The target is alpha/beta-tubulin-N-acetyltransferase 9: MRLNQNTLLLGKKVVLVPYTSEHVPSRYHEWMKSEELQRLTASEPLTLEQEYAMQCSWQEDADKCTFIVLDAEKWQAQPGATEESCMVGDVNLFLTDLEDLTLGEIEVMIAEPSCRGKGLGTEAVLAMLSYGVTTLGLTKFEAKIGQGNEPSIRMFQKLHFEQVATSSVFQEVTLRLTVSESEHQWLLEQTSHVEEKPYRDGSAEPC

The starting design is a 78-residue helical minibinder: GAAFAAELRAAIAELIQEPRQRFGGENRQFRAYLQMVLNYFTERAPEYDDPDESLAIVREIVAEALRRHEELMEEPRQ

Computed backbone of the complex, before any changes:
Amino acid sequence: MRLNQNTLLLGKKVVLVPYTSEHVPSRYHEWMKSEELQRLTASEPLTLEQEYAMQCSWQEDADKCTFIVLDAEKWQAQPGATEESCMVGDVNLFLTDLEDLTLGEIEVMIAEPSCRGKGLGTEAVLAMLSYGVTTLGLTKFEAKIGQGNEPSIRMFQKLHFEQVATSSVFQEVTLRLTVSESEHQWLLEQTSHVEEKPYRDGSAEPC
Amino acid sequence: GAAFAAELRAAIAELIQEPRQRFGGENRQFRAYLQMVLNYFTERAPEYDDPDESLAIVREIVAEALRRHEELMEEPRQ
Repeated sequence: MRLNQNTLLLGKKVVLVPYTSEHVPSRYHEWMKSEELQRLTASEPLTLEQEYAMQCSWQEDADKCTFIVLDAEKWQAQPGATEESCMVGDVNLFLTDLEDLTLGEIEVMIAEPSCRGKGLGTEAVLAMLSYGVTTLGLTKFEAKIGQGNEPSIRMFQKLHFEQVATSSVFQEVTLRLTVSESEHQWLLEQTSHVEEKPYRDGSAEPC
Repeated sequence: GAAFAAELRAAIAELIQEPRQRFGGENRQFRAYLQMVLNYFTERAPEYDDPDESLAIVREIVAEALRRHEELMEEPRQ
């Protein structure tokens, strides 16, 4: 999505940056080499060329809003650290329901096992939900989560998502958050510490 | 029968028209989710009036979906 290409979201535990071609080698090298992560995400490996082509497609596609999740502690501890060295995952909004343009599907991945269970995914999701409401005009969110992924189910339920469907074919649950005025206020309070900043000098890179 | 084929086609349509959008989304998860469809409908085929016809439908529709996916993966997008 071009809309978020100049946006950085600075949290306490995470920094969210736009998905760029500079992130592809680290993402490809660290994450998609892992057979465990391929299995957990139901993903097949891509060639590096295919990975670059997909990044370009996601950047141009108005239906996909992607932030790369950086570890804020690592990012701040080393002036001049590369974004690639601080990457721990991603968080996404997919706007694929043509019948409801205010509905977004949210997905988060914290790829490093040592980074899980420390609230990084929770802050990334909260920041993305706030961005989705305030910048993208969303009023509803859905998360589709594997039935055996209890930590993710519990995390989204703590964020007031409620189970609305189950798929026996895909072994998934669908959790939904409808953003009422009270949920909007709660979300703003949970993200009051998150600062929206310009990403780089605002130059757009062509695909 | 017809109800079986309709349910199977609805599951395949979810994969083709509105693909799962995890970690690169476009066709990355297709094989794994297609295997879930294959497993689910193969296990359910005996519950229908003509299990052999139901299994033949599963094989035909899943094989066609897989061929289409492999063709798309051979050509980079422009």

The binder's first two helices gather around a hydrophobic patch at target Val169 and Phe170, beside the charged Lys144 and Glu172. The loop between these helices runs along target Thr41 to Leu46 and reaches Glu51. All structures here are models, and every outcome is computed from them rather than measured.

Trial 1 mutates binder Arg20 to Ile, and predicted binding is far weaker than the start's. The arginine rests against target Phe170 and forms a salt bridge with Glu172. With Ile, no reliable binding pose emerges, suggesting that the bridge outweighs any repulsion from nearby target Lys144.

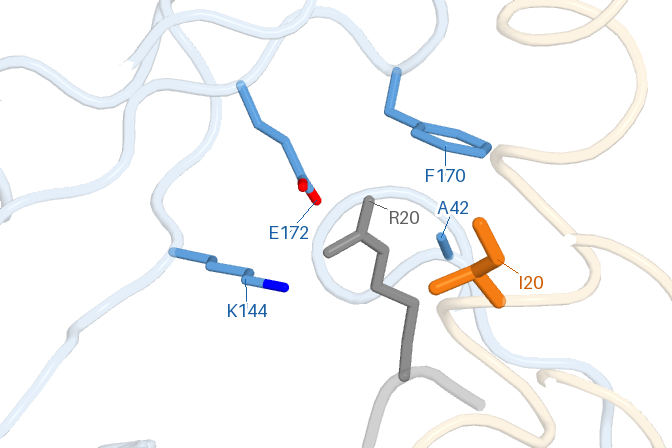
Arg20 to Ile is overlaid on the earlier pose, with the old side chain gray, the new one orange, and target Lys144, Phe170 and Glu172 blue. The close-ups each come from a single predicted structure, whose polar contacts are dashed; only those that persist from model to model count as bonds in the text.

Trial 2 combines Glu26 to Phe with Met36 to Glu and is computed to be strongly unfavorable. Glu26 lies near the like-charged target Asp61, while Met36 contacts target Phe170. A carboxylate beside that ring is a plausible cost, but the variant's placement is uncertain and either mutation could be responsible.

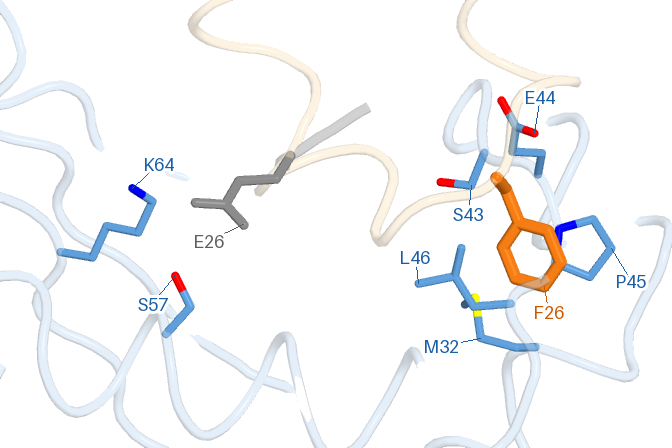
Glu26 to Phe is overlaid near target Met32, Leu46 and Ser57.

In trial 3, Gln21 to Tyr and Gln29 to Arg make predicted binding stronger. Arg29 keeps the glutamine's hydrogen bond to the target Thr41 backbone and its contact with Ala42, and adds a salt bridge to target Glu107. Neither residue at position 21 holds a steady contact, so Arg29 is the likelier contributor, though the pose also shifts, pairing binder Glu18 and Arg77 with target Lys144 and Asp61, respectively. This variant becomes the current lead.

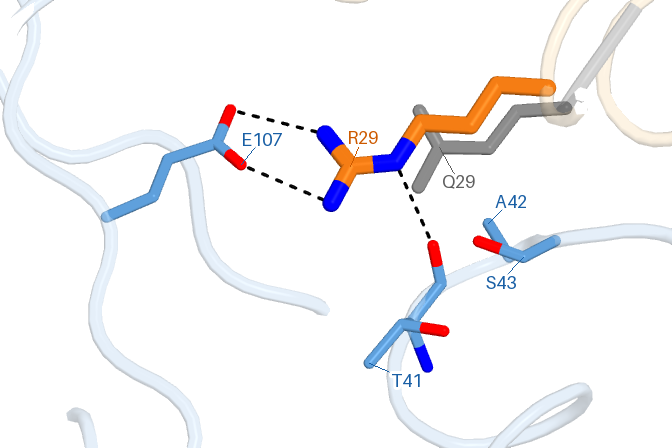
Gln29 to Arg appears with target Thr41, Ala42 and Glu107.

Trial 4 changes Tyr21 to Glu and Glu26 to Asn, and predicted binding is weaker than the current lead's. Position 26 trades target Met54 for Trp58, Phe94 and a hydrogen bond to Glu107. Binder Glu21 gains a backbone hydrogen bond with target Lys144 but approaches the acidic Asp97. That repulsion may hurt, as may a shifted pose that breaks the salt bridge from binder Glu18.

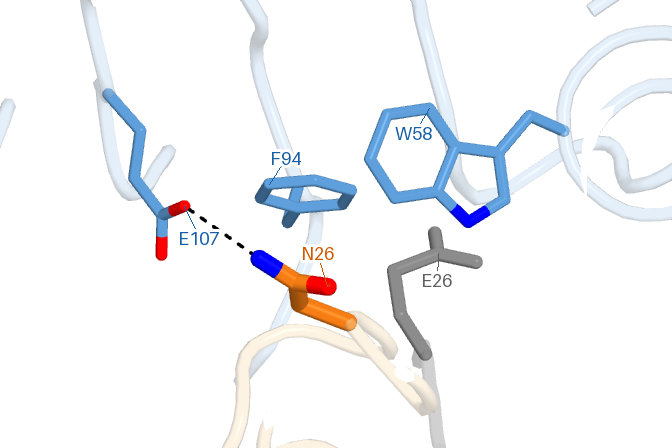
Glu26 to Asn is shown in the new pose with target Trp58, Phe94 and Glu107.

Trial 5 brings together Tyr21 to Glu, Arg28 to Glu and Tyr33 to Asp. Predicted binding is much weaker, with no dependable pose. In the current lead, Arg28 pairs with target Glu51 and Tyr33 hydrogen-bonds to target Glu172, so acids at these positions probably replace attraction with repulsion.

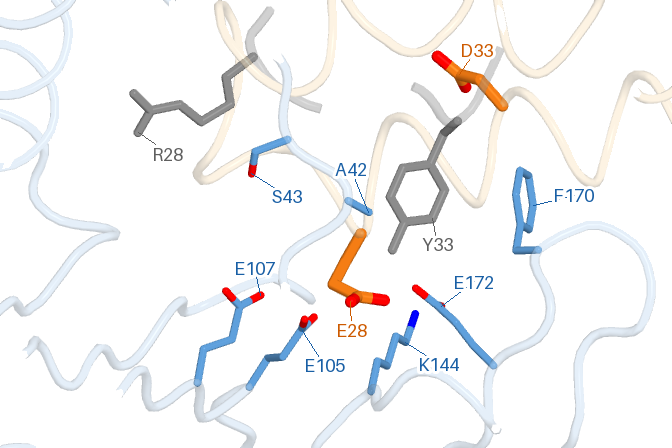
Arg28 to Glu and Tyr33 to Asp are overlaid near target Ser43, Phe170 and Glu172.

Trial 6 tests Arg28 to His alone, which is computed to be unfavorable. Histidine keeps the backbone hydrogen bond with target Glu44 and the contacts with Ser43, Leu46 and Met54, but loses Met32 and the Glu51 salt bridge. A shorter, mostly neutral side chain apparently cannot replace arginine's reach and charge.

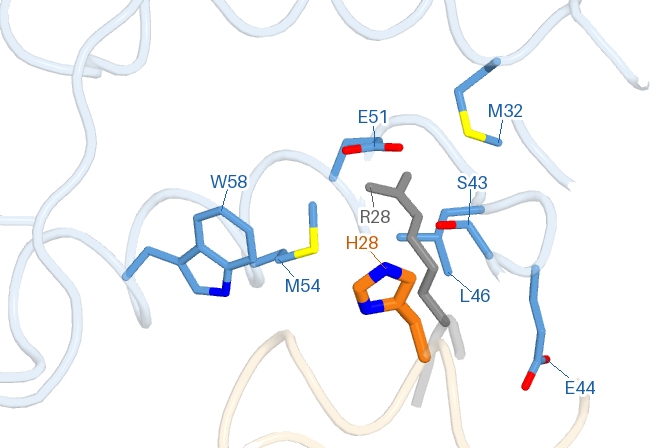
Arg28 to His sits among target Met32, Leu46, Glu51 and Met54.

Trial 7 pairs Ala11 to Ser with Arg28 to His, and predicted binding is far weaker. Histidine alone costs less, which suggests that the polar serine adds to the penalty. Yet Ala11 only grazes target Val169 and Phe170, and with no trustworthy pose, the contacts do not explain so large a drop.

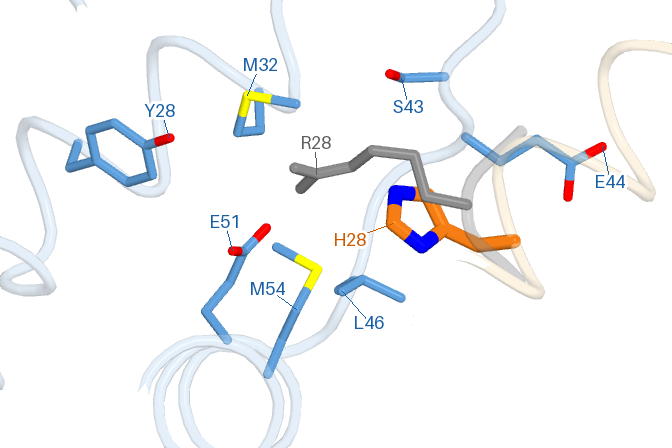
Arg28 to His is drawn with target Tyr28, Met32 and Glu51.

With Arg28 to Gln in trial 8, predicted binding is weaker. Glutamine hydrogen-bonds to the target Glu44 backbone but retains neither arginine's packing nor its salt bridge. The pose shifts, and binder Arg31 stops packing against target Glu44. Polarity alone seems insufficient here.

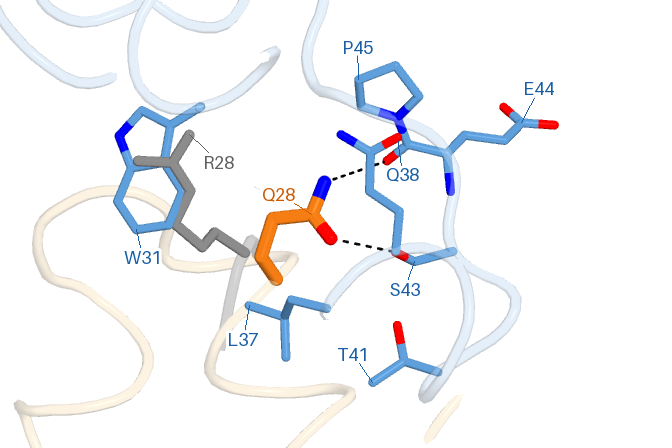
Arg28 to Gln is shown in the new pose beside target Ser43 and Glu44.

Trial 9, Ala32 to Arg, leaves predicted binding about the same. Alanine touches only target Ala42, whereas arginine also lies along Ser43 and Glu44 and hydrogen-bonds to Gln38 and the Ser43 backbone. The cost of ordering and desolvating a long side chain may cancel these gains. The current lead keeps Ala32.

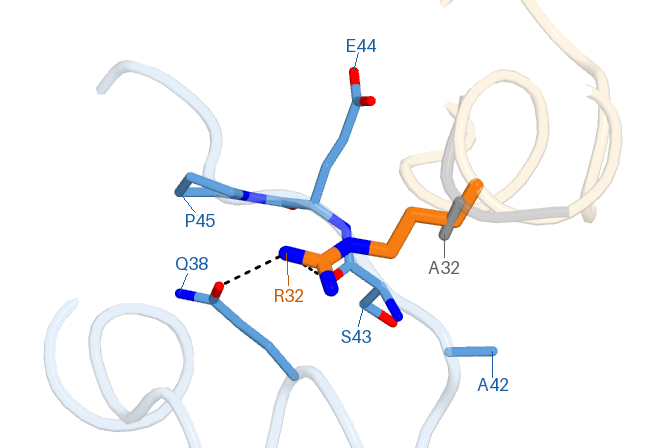
Ala32 to Arg appears beside target Gln38, Ala42 and Ser43.

Trial 10 mutates Phe23 to Tyr and Tyr33 to Glu, a pair computed to be highly unfavorable. Phe23 has no steady partner in the current lead, while Tyr33 lies against target Ala42, Phe170 and Glu172. The variant cannot be placed reliably, but exchanging that ring for an acid beside target Glu172 is the likelier cause.

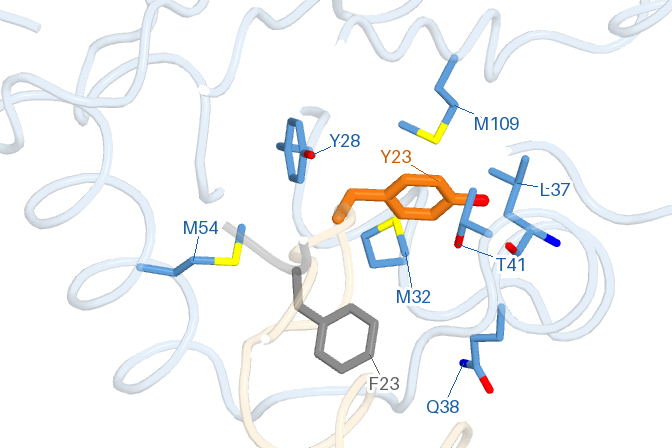
Phe23 to Tyr is overlaid near target Met32, Met54 and Met109.

In trial 11, Ala11 to Met, Glu26 to Trp and Arg29 to Val make predicted binding far weaker, leaving the pose unresolved. Valine cannot keep the salt bridge to target Glu107, and the bulkier residues at 11 and 26 might crowd target Phe170 and Met54. These effects cannot be separated.

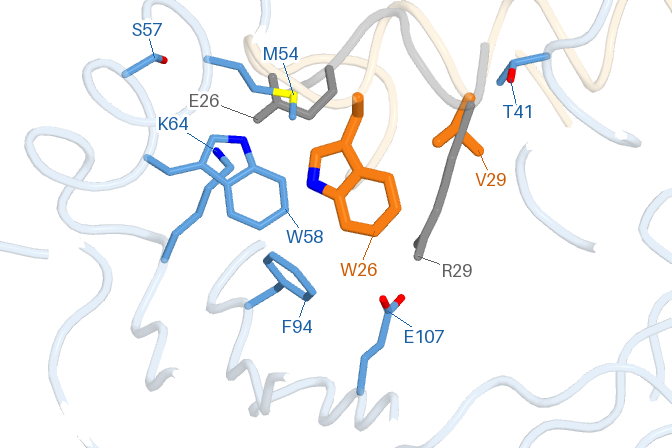
Glu26 to Trp and Arg29 to Val are drawn with target Thr41, Met54 and Glu107.

Trial 12 changes Pro19 to Val, and predicted binding is much stronger. Proline makes no steady contact, whereas valine settles against target Phe170. Valine also restores a backbone NH, which may steady the first helix. The pose adjusts: binder Leu15 gains target Val169 and binder Phe23 gains target Phe94 and Glu107, while binder Glu14 and Val37 give up contacts at the hydrophobic patch. Val19 joins the current lead.

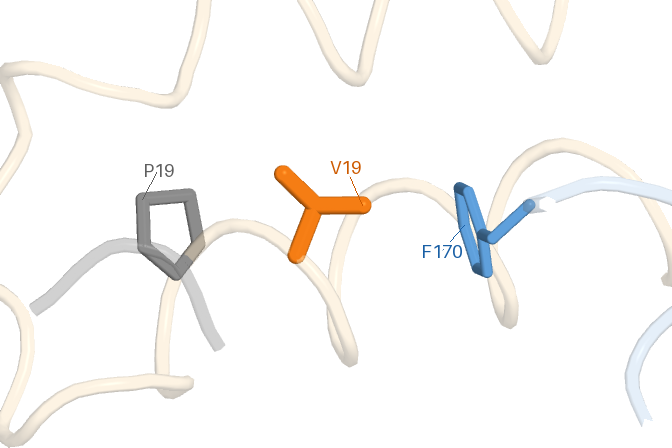
Pro19 to Val is shown in the new pose with target Phe170.

Trial 13, Tyr40 to Ile with Met73 to Gln, is computed to be very unfavorable and yields no credible pose. Tyr40 covers target Ser168 and Val169, and binder Met73 makes a backbone hydrogen bond with target Gln50. Isoleucine may be too short to replace the ring, although neither mutation is tested alone.

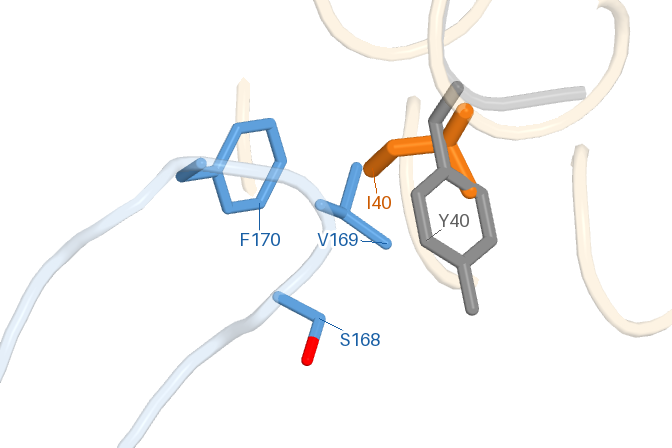
Tyr40 to Ile is overlaid beside target Ser168, Val169 and Phe170.

Trial 14 combines Tyr21 to Gln, Asn27 to Ser and Pro76 to Arg, and predicted binding is stronger. Where proline has no steady partner, Arg76 hydrogen-bonds to target Ser57 and forms a salt bridge with Asp61. Binder Gln21 meets target Thr96 more fully than tyrosine does, while position 27 stays at the fringe. The new charge pair is a plausible explanation, but it is not isolated. All three mutations are carried forward.

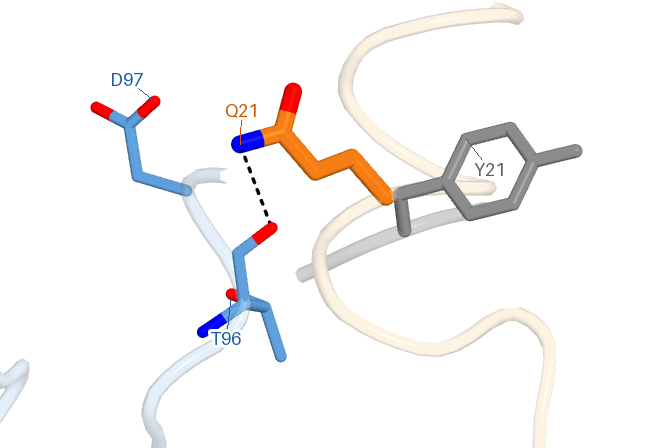
Tyr21 to Gln appears with target Thr96 and Asp97.

Trial 15 makes the single mutation Arg28 to Glu, and predicted binding is far weaker, with no convincing pose. Reversing the charge would set an acid against target Glu51, which may explain why it costs more than His or Gln does.

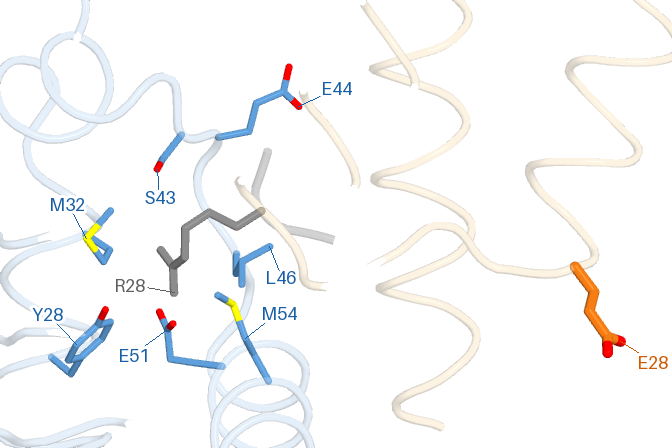
Arg28 to Glu is overlaid near target Glu44, Leu46 and Glu51.

In trial 16, Ser27 to Ile, Arg28 to Val and Arg76 to Asn are together computed to be unfavorable. Ile27 loses serine's faint contact with target Leu46, which is the only partner Val28 retains, and Asn76 has no steady contact. Losing the salt bridges to target Glu51 and Asp61 probably contributes.

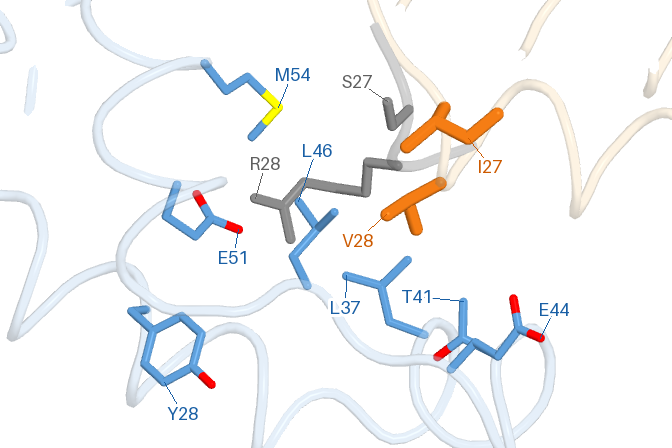
Arg28 to Val and Ser27 to Ile are drawn with target Leu46, Glu51 and Met54.

The best design overall comes from trial 14, with predicted binding far stronger than the start's. Position 21 is back to Gln, so the net mutations are Pro19 to Val, Asn27 to Ser, Gln29 to Arg and Pro76 to Arg.

Its sequence is: GAAFAAELRAAIAELIQEVRQRFGGESRRFRAYLQMVLNYFTERAPEYDDPDESLAIVREIVAEALRRHEELMEERRQ

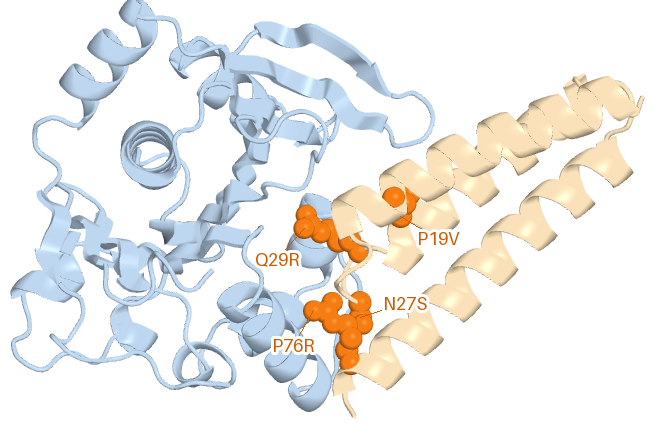
The final complex shows the target in pale blue and the binder in pale orange, with side chains that differ from the start as orange spheres.

The predictions favor a binder that surrounds target Val169 and Phe170 with nonpolar and aromatic side chains, here Leu15, Val19, Tyr33, Met36, Val37 and Tyr40. Of these, only Val19 is tested by a single mutation. Around that patch, they favor arginines facing the target's acids: binder position 28 toward Glu51 most clearly, 29 toward Glu107 and 76 toward Asp61. Binder Arg20 is preferred over Ile, and the untested Arg22 pairs with target Glu105 and Glu172 in the final model. Binder position 32 accepts either Ala or Arg. The predictions argue against proline at 19, against shortening Arg28 or reversing its charge and, less directly, against acids at 21, 33 and 36.